# Changing a nanobody against TsaE

The target is the tRNA threonylcarbamoyladenosine biosynthesis protein TsaE from Desulfovibrio.

Target sequence: MAGIVLRNLEETRRMGRWLAAHLPGSGVRALLLRGPLGSGKTTLTSVLVQALPGGDEAEVASPSFTLCNHYPTTPPILHCDLYRSPGGLPDEILDGLENPAILTVVEWAEYLPPADLPEEILDISLQACEESRLITLQARGPGATALLQSLCAQWPESDG

Starting nanobody, numbered sequentially along the chain: ELQLVESGGGLVQAGGSLTVSCAASGFTLSSYLMGWSRQAPGKERELVAYIFTDGDIGYEDTVKGRFTISRDNAKNTLYLQMNSLKPEDTAMYYCARAKKGTNILGYWGQGTQVTVSG

All structures and outcomes here are computed predictions, and nothing has been measured in a laboratory.

1. What does F52K do, replacing an aromatic ring in the binder's CDR2 with a positive charge? The starting design has no reliable placement on the target, so the partners of F52 are unknown. Result: computed binding goes down. The candidate cannot be placed reliably either, leaving no contacts to explain the loss.

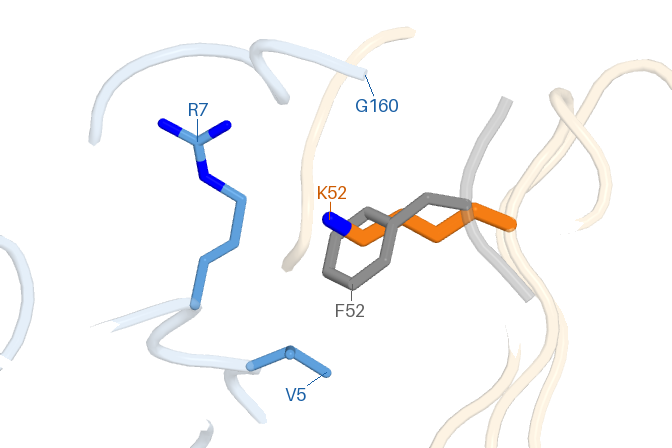
F52K is shown with target V5, R7 and G160, with the old side chain in gray, the new one in orange and target residues in blue. These views use one predicted model apiece and draw its polar contacts as dashes; the text follows the consensus of the predictions, so the two can differ.

2. How does the starting design respond to Y50T, which swaps another CDR2 ring of unknown contacts for a small polar side chain? Result: it is predicted to bind more tightly, and this candidate becomes the current lead. The complex now has a defined arrangement, but T50 makes no consistent contact with the target, so the benefit may be indirect.

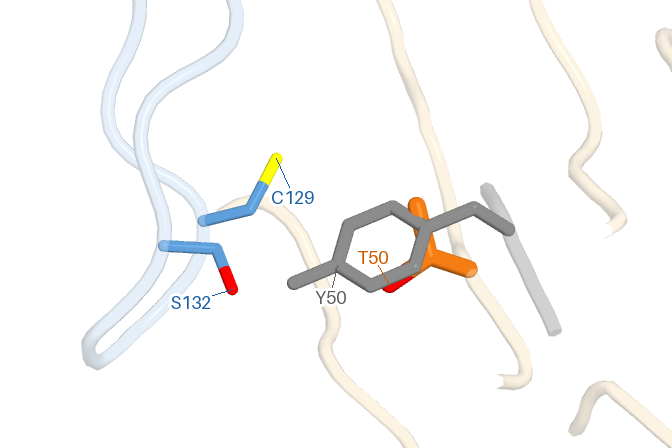
Y50T is shown with target C129 and S132.

3. What follows from Y59H/G101L? In CDR2, Y59 hydrogen-bonds through its backbone to target E130, while G101 in CDR3 only grazes target P156. Result: computed binding is about the same, and neither change is kept. H59 preserves the bond, as a backbone contact plausibly would. L101 finds no lasting partner, and binder I104 loses its contact with target P156.

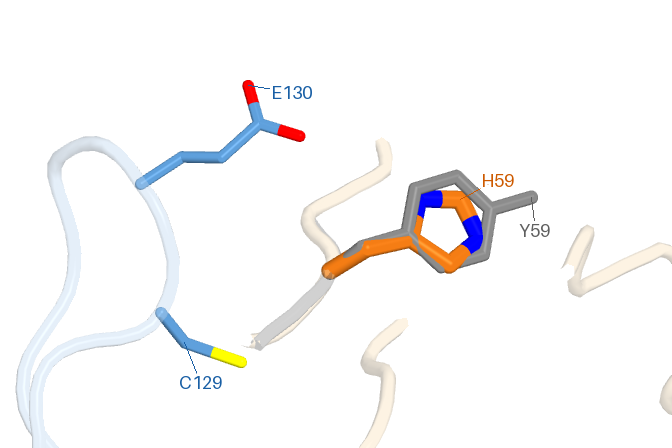
Y59H is shown with target C129 and E130.

4. D54 in CDR2 forms a salt bridge with R7 in a target loop. What happens with D54S? Result: the change is expected to reduce affinity sharply. The nanobody no longer has a dependable position on the target. Serine is short and uncharged, which suggests that the current lead, at this stage, relies on the charge pair.

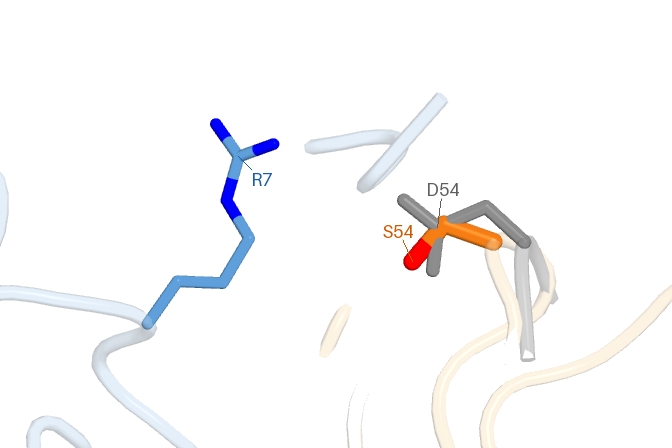
D54S is shown with target R7.

5. Binder F52 rests against target V5 and R7, and I104 in CDR3 against target I4, C152, W155 and P156. What if both shrink, in F52S/I104V? Result: the modelled interaction gets weaker, and the pair is dropped. No trustworthy arrangement emerges, and this candidate alone cannot show which change is responsible.

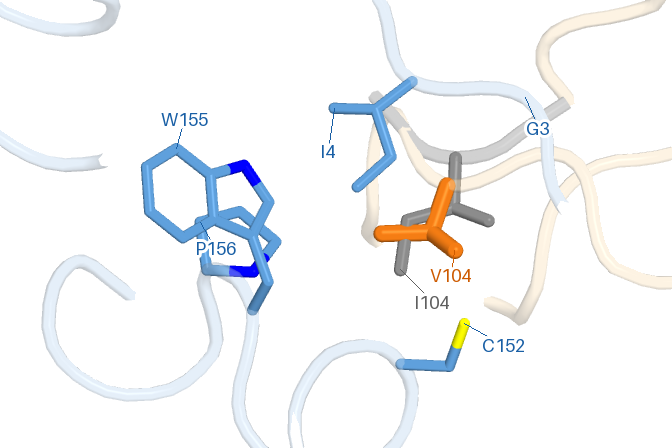
I104V, one of the paired changes, is shown with target G3, I4, C152, W155 and P156.

6. What does I104V do by itself, trimming one carbon from the side chain in that hydrophobic patch? Result: computed binding goes up, and V104 joins T50 in the current lead. Valine keeps target I4, C152 and W155 but releases P156. Binder G101, T102 and N103 gain hydrogen bonds to the backbone of target E157, W155 and P156, respectively, while N103 loses its bond to target E11. The smaller side chain may let CDR3 settle closer. The comparison also points to F52S as the harmful change in candidate 5.

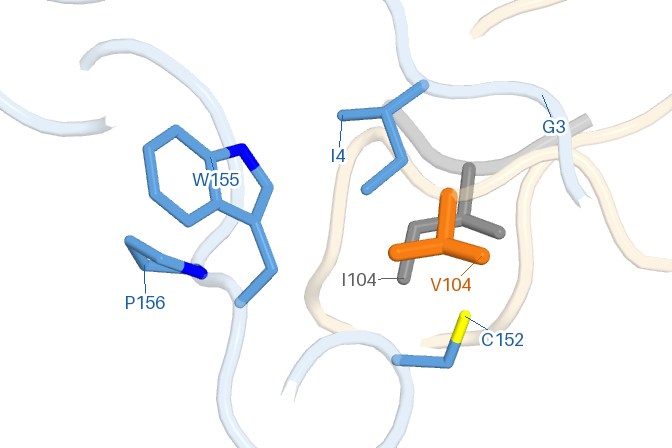
I104V is shown with target G3, I4, C152, W155 and P156.

7. Next along CDR3, L105 pairs its backbone with G3 in a target strand and leans on target G3 and V5. How does L105F fare? Result: the candidate is predicted to bind far more weakly, and L105 stays. The complex loses its defined arrangement. Perhaps the larger, stiffer ring does not fit with the binder residues that surround it in this lead.

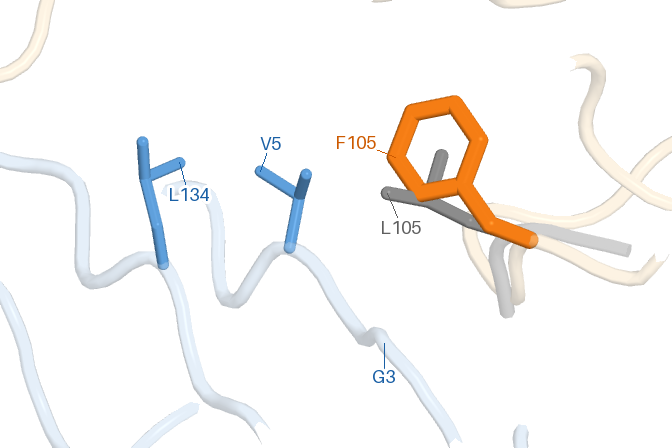
L105F is shown with target G3, V5 and L134.

8. G106 in CDR3 has no regular contact with the target. What comes of giving it a hydrophobic side chain with G106I? Result: the change is expected to enhance affinity and enters the current lead. I106 lies against C152 in a target helix, probably extending the nonpolar patch around binder V104. In the framework, R45 gains a backbone hydrogen bond to target T136, and E44 meets target R34 while nearing the like charge of target D123. The gain comes despite the loss of the D54 salt bridge and of packing by binder L33 on target V5 and binder K64 on target E130.

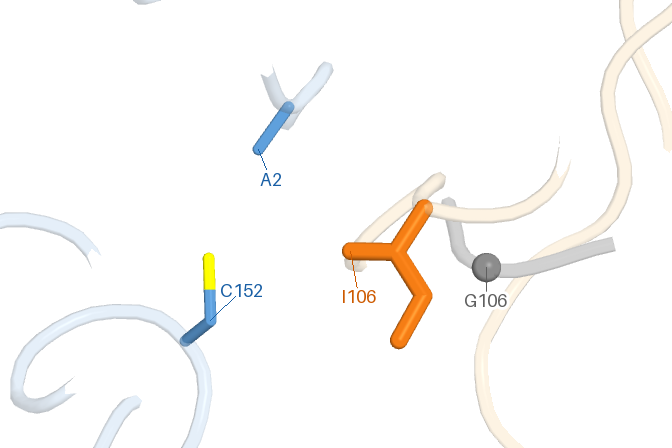
G106I is shown with target A2 and C152.

9. N103 in CDR3 now sits against target V5, hydrogen-bonding to its backbone through both main chain and side chain. What is the effect of N103M? Result: computed binding goes down. Methionine keeps the backbone pairing and touches target V5 and R7, but the side-chain bond is gone, as is the bond from binder R45 to target T136. In this lead, the added packing apparently does not cover those losses.

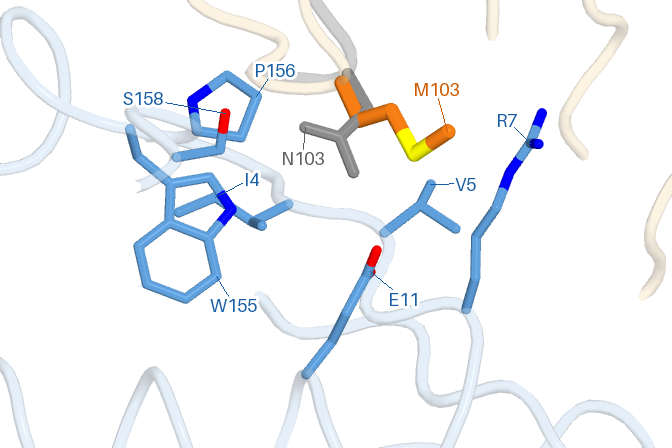
N103M is shown with target residues including V5, R7, E11 and W155.

10. Binder T50 now brushes target V5 and L134. What happens when T50Y restores the original tyrosine? Result: the modelled interaction is essentially unchanged, so the current lead keeps T50. Y50 packs against target V5 and L134 and hydrogen-bonds to target S132, yet the extra contacts bring no clear gain. Threonine's earlier advantage seems to depend on the rest of the sequence.

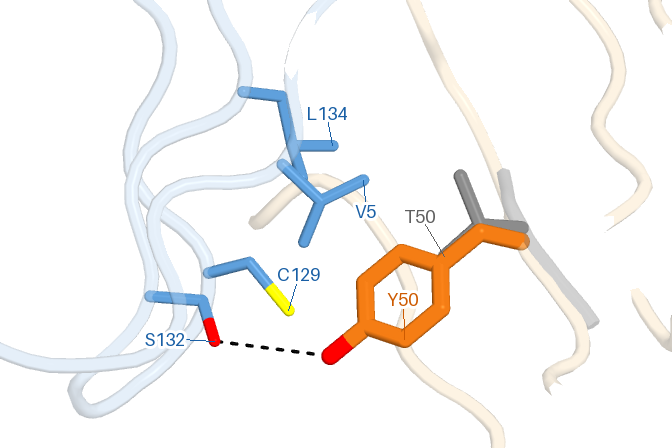
T50Y is shown with target V5, C129, S132 and L134.

11. Binder L105 still pairs with the backbone of target G3 and lies against it. How does the shorter, branched side chain of L105V do? Result: computed binding falls steeply. V105 retains the G3 contacts, but framework E44 and L47 come away from target R34 and G3, while binder L33 and D54 regain target V5 and R7. The nanobody may be tipping away from its framework contacts.

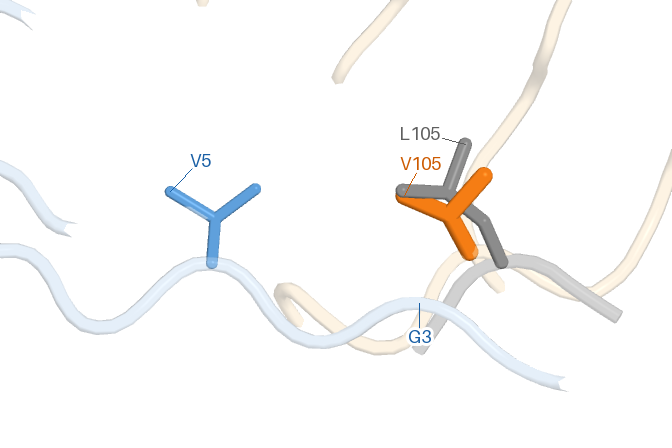
L105V is shown with target G3 and V5.

12. L33 in CDR1 makes only glancing contact with target V5. What does L33P do? Result: the modelled interaction gets much weaker. P33 skims target D159, binder T50 gains packing on target V5, and binder W108 bonds to the backbone of target M1, but N103 loses its hydrogen bonds to target V5. Proline restricts the backbone and lacks an amide hydrogen, so it may disturb the structure that supports CDR3.

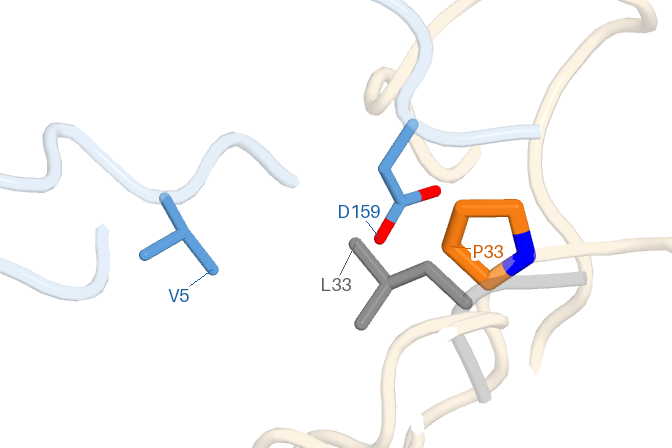
L33P is shown with target V5 and D159.

13. What about N103H, which puts a polar ring where the binder's asparagine bonds to the backbone of target V5? Result: this candidate is predicted to bind more weakly. H103 keeps the main-chain pairing but loses the side-chain bond and rests on target R7 instead of V5. Binder F52 also leaves V5. Histidine can form hydrogen bonds, but its shape probably does not suit this one.

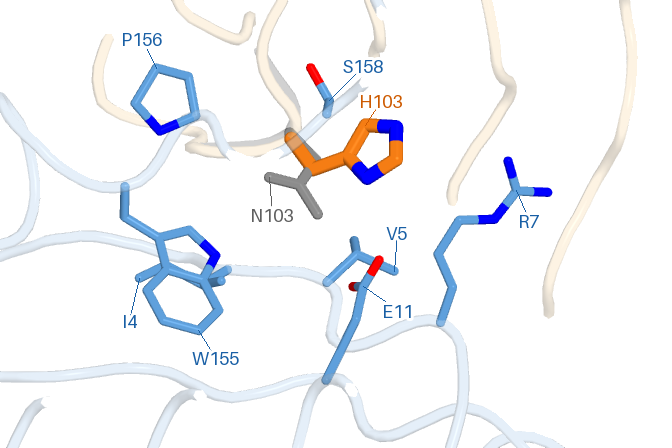
N103H is shown with target residues including V5, R7, E11 and P156.

14. How does L105Q fare, placing a polar amide where the binder's leucine covers target G3? Result: it is expected to reduce affinity greatly. The candidate has no convincing placement, so its contacts cannot be read. Since glycine leaves the target strand's surface bare, a likely explanation is that this spot favors a sizeable nonpolar cover.

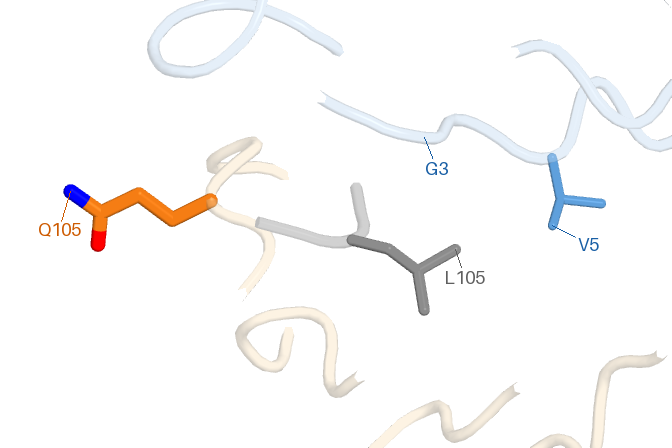
L105Q, laid onto the earlier design's pose, is shown with target G3 and V5.

15. Binder N103 touches target V5 and bonds to its backbone. What happens with N103T, another small polar residue? Result: computed binding drops a long way. T103 makes the same kinds of contact with V5, so the local contacts do not explain the drop. Farther off, framework E44, E46 and L47 lose their hold on target R34, Q127 and G3, respectively. Threonine's branching may shift how the whole nanobody sits.

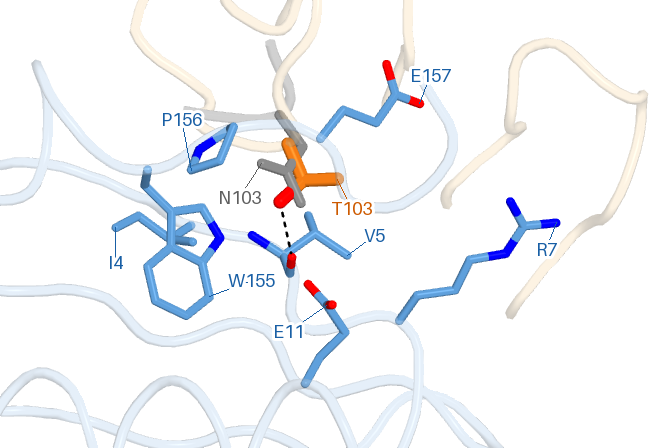
N103T is shown with target residues including I4, V5, R7 and E11.

16. Binder T50 lightly touches target V5 and L134, and L105 pairs with and covers target G3. What do two aromatic rings do together in T50Y/L105F? Result: the modelled interaction gets stronger, and both changes enter the current lead. Y50 packs against target V5 and L134, F105 keeps the G3 contacts, and framework W108 now reaches G3 too. T50Y alone is neutral in candidate 10, so F105 appears to help in this setting. Candidate 7 lacks both Y50 and I106, and either or both could account for its different outcome.

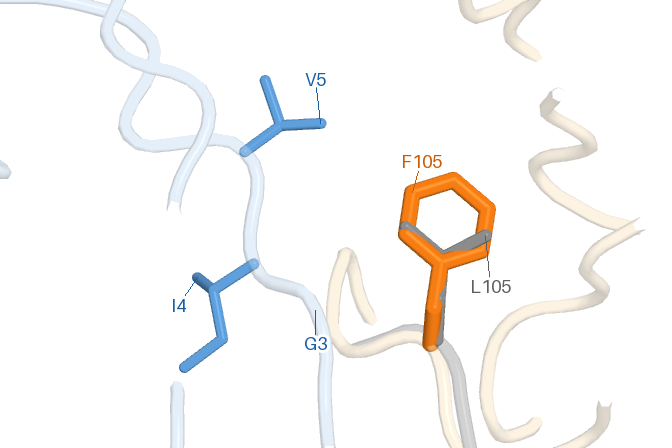
L105F, one of the paired changes, is shown with target G3, I4 and V5.

17. F52 in CDR2 now rests only on target R7. What is the effect of a small amide there, F52N? Result: the candidate is predicted to bind more tightly and becomes the current lead. N52 has no persistent target contact, so the contacts do not explain the gain. With Y50 covering target V5, the ring at 52 may have become dispensable. The earlier losses with lysine and serine involve both different side chains and different backgrounds.

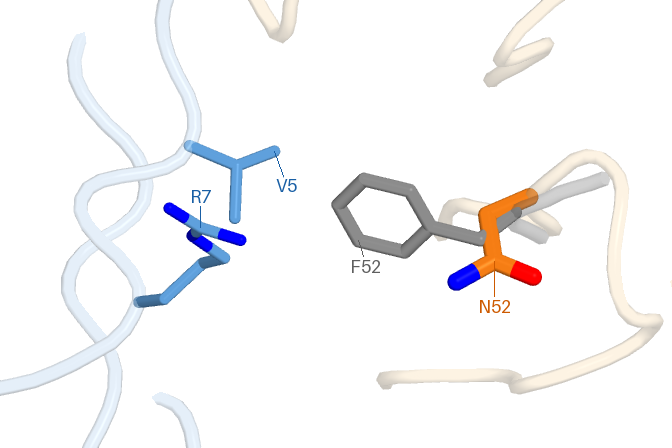
F52N is shown with target V5 and R7.

18. Binder N103 still lies against target V5 and bonds to its backbone. What does N103M do in this lead? Result: computed binding holds about level, and N103 is retained. As in candidate 9, methionine keeps the backbone pairing, gives up the side-chain bond and touches target V5 and R7. This time the bond from binder R45 to target T136 survives, which may be why the exchange is tolerated.

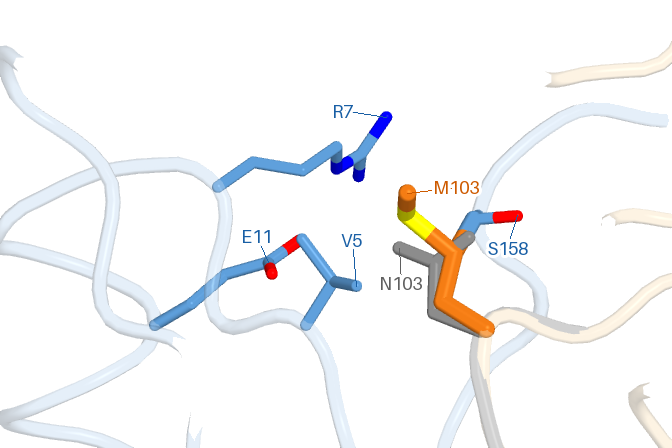
N103M is shown with target V5, R7, E11 and S158.

The best design overall is candidate 17, which differs from the start by F52N/I104V/L105F/G106I, with position 50 back to tyrosine. It has a confidently modelled interface and is predicted to bind far more tightly than the starting nanobody.

Final sequence: ELQLVESGGGLVQAGGSLTVSCAASGFTLSSYLMGWSRQAPGKERELVAYINTDGDIGYEDTVKGRFTISRDNAKNTLYLQMNSLKPEDTAMYYCARAKKGTNVFIYWGQGTQVTVSG

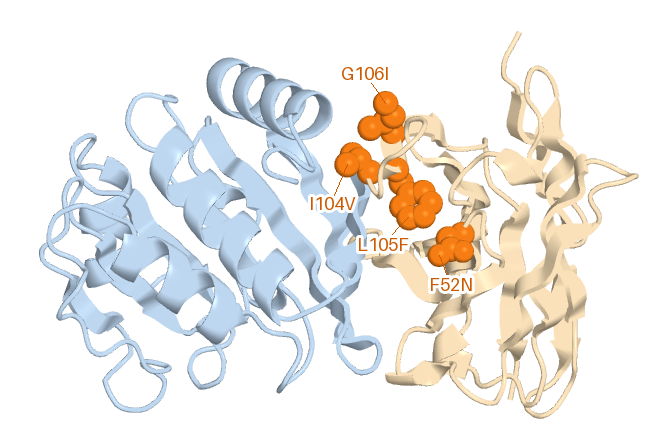
The whole final complex is shown with the target in pale blue, the binder in pale orange and the side chains that differ from the start as orange spheres.

What does this target want from a binder? The predictions favor a CDR3 that runs along the target's N-terminal strand, with binder 103 and 105 pairing backbone to backbone with target V5 and G3. At 103 they favor asparagine, whose side chain also bonds to that strand, with methionine matching it only in the final background. They favor valine at 104 against target I4, C152 and W155, and isoleucine at 106 against C152. Position 105 does best with a large nonpolar side chain: leucine, or phenylalanine when Y50 and I106 are present.

The framework carries much of the remaining modelled interface. Binder E44 to L47 meet target strand residues including R34, Q127, L134 and T136, W108 covers target M1 to G3, and K64 forms a salt bridge with target E130. In CDR2, the favored combination is Y50 on target V5 and L134 with asparagine at 52.

The predictions argue against valine or glutamine at 105, threonine or histidine at 103, proline at 33, and removing the charge at 54 while it pairs with target R7. Positions 50, 103 and 105 each respond differently to the same residue as the binder changes, so a substitution is best judged in the sequence that will carry it.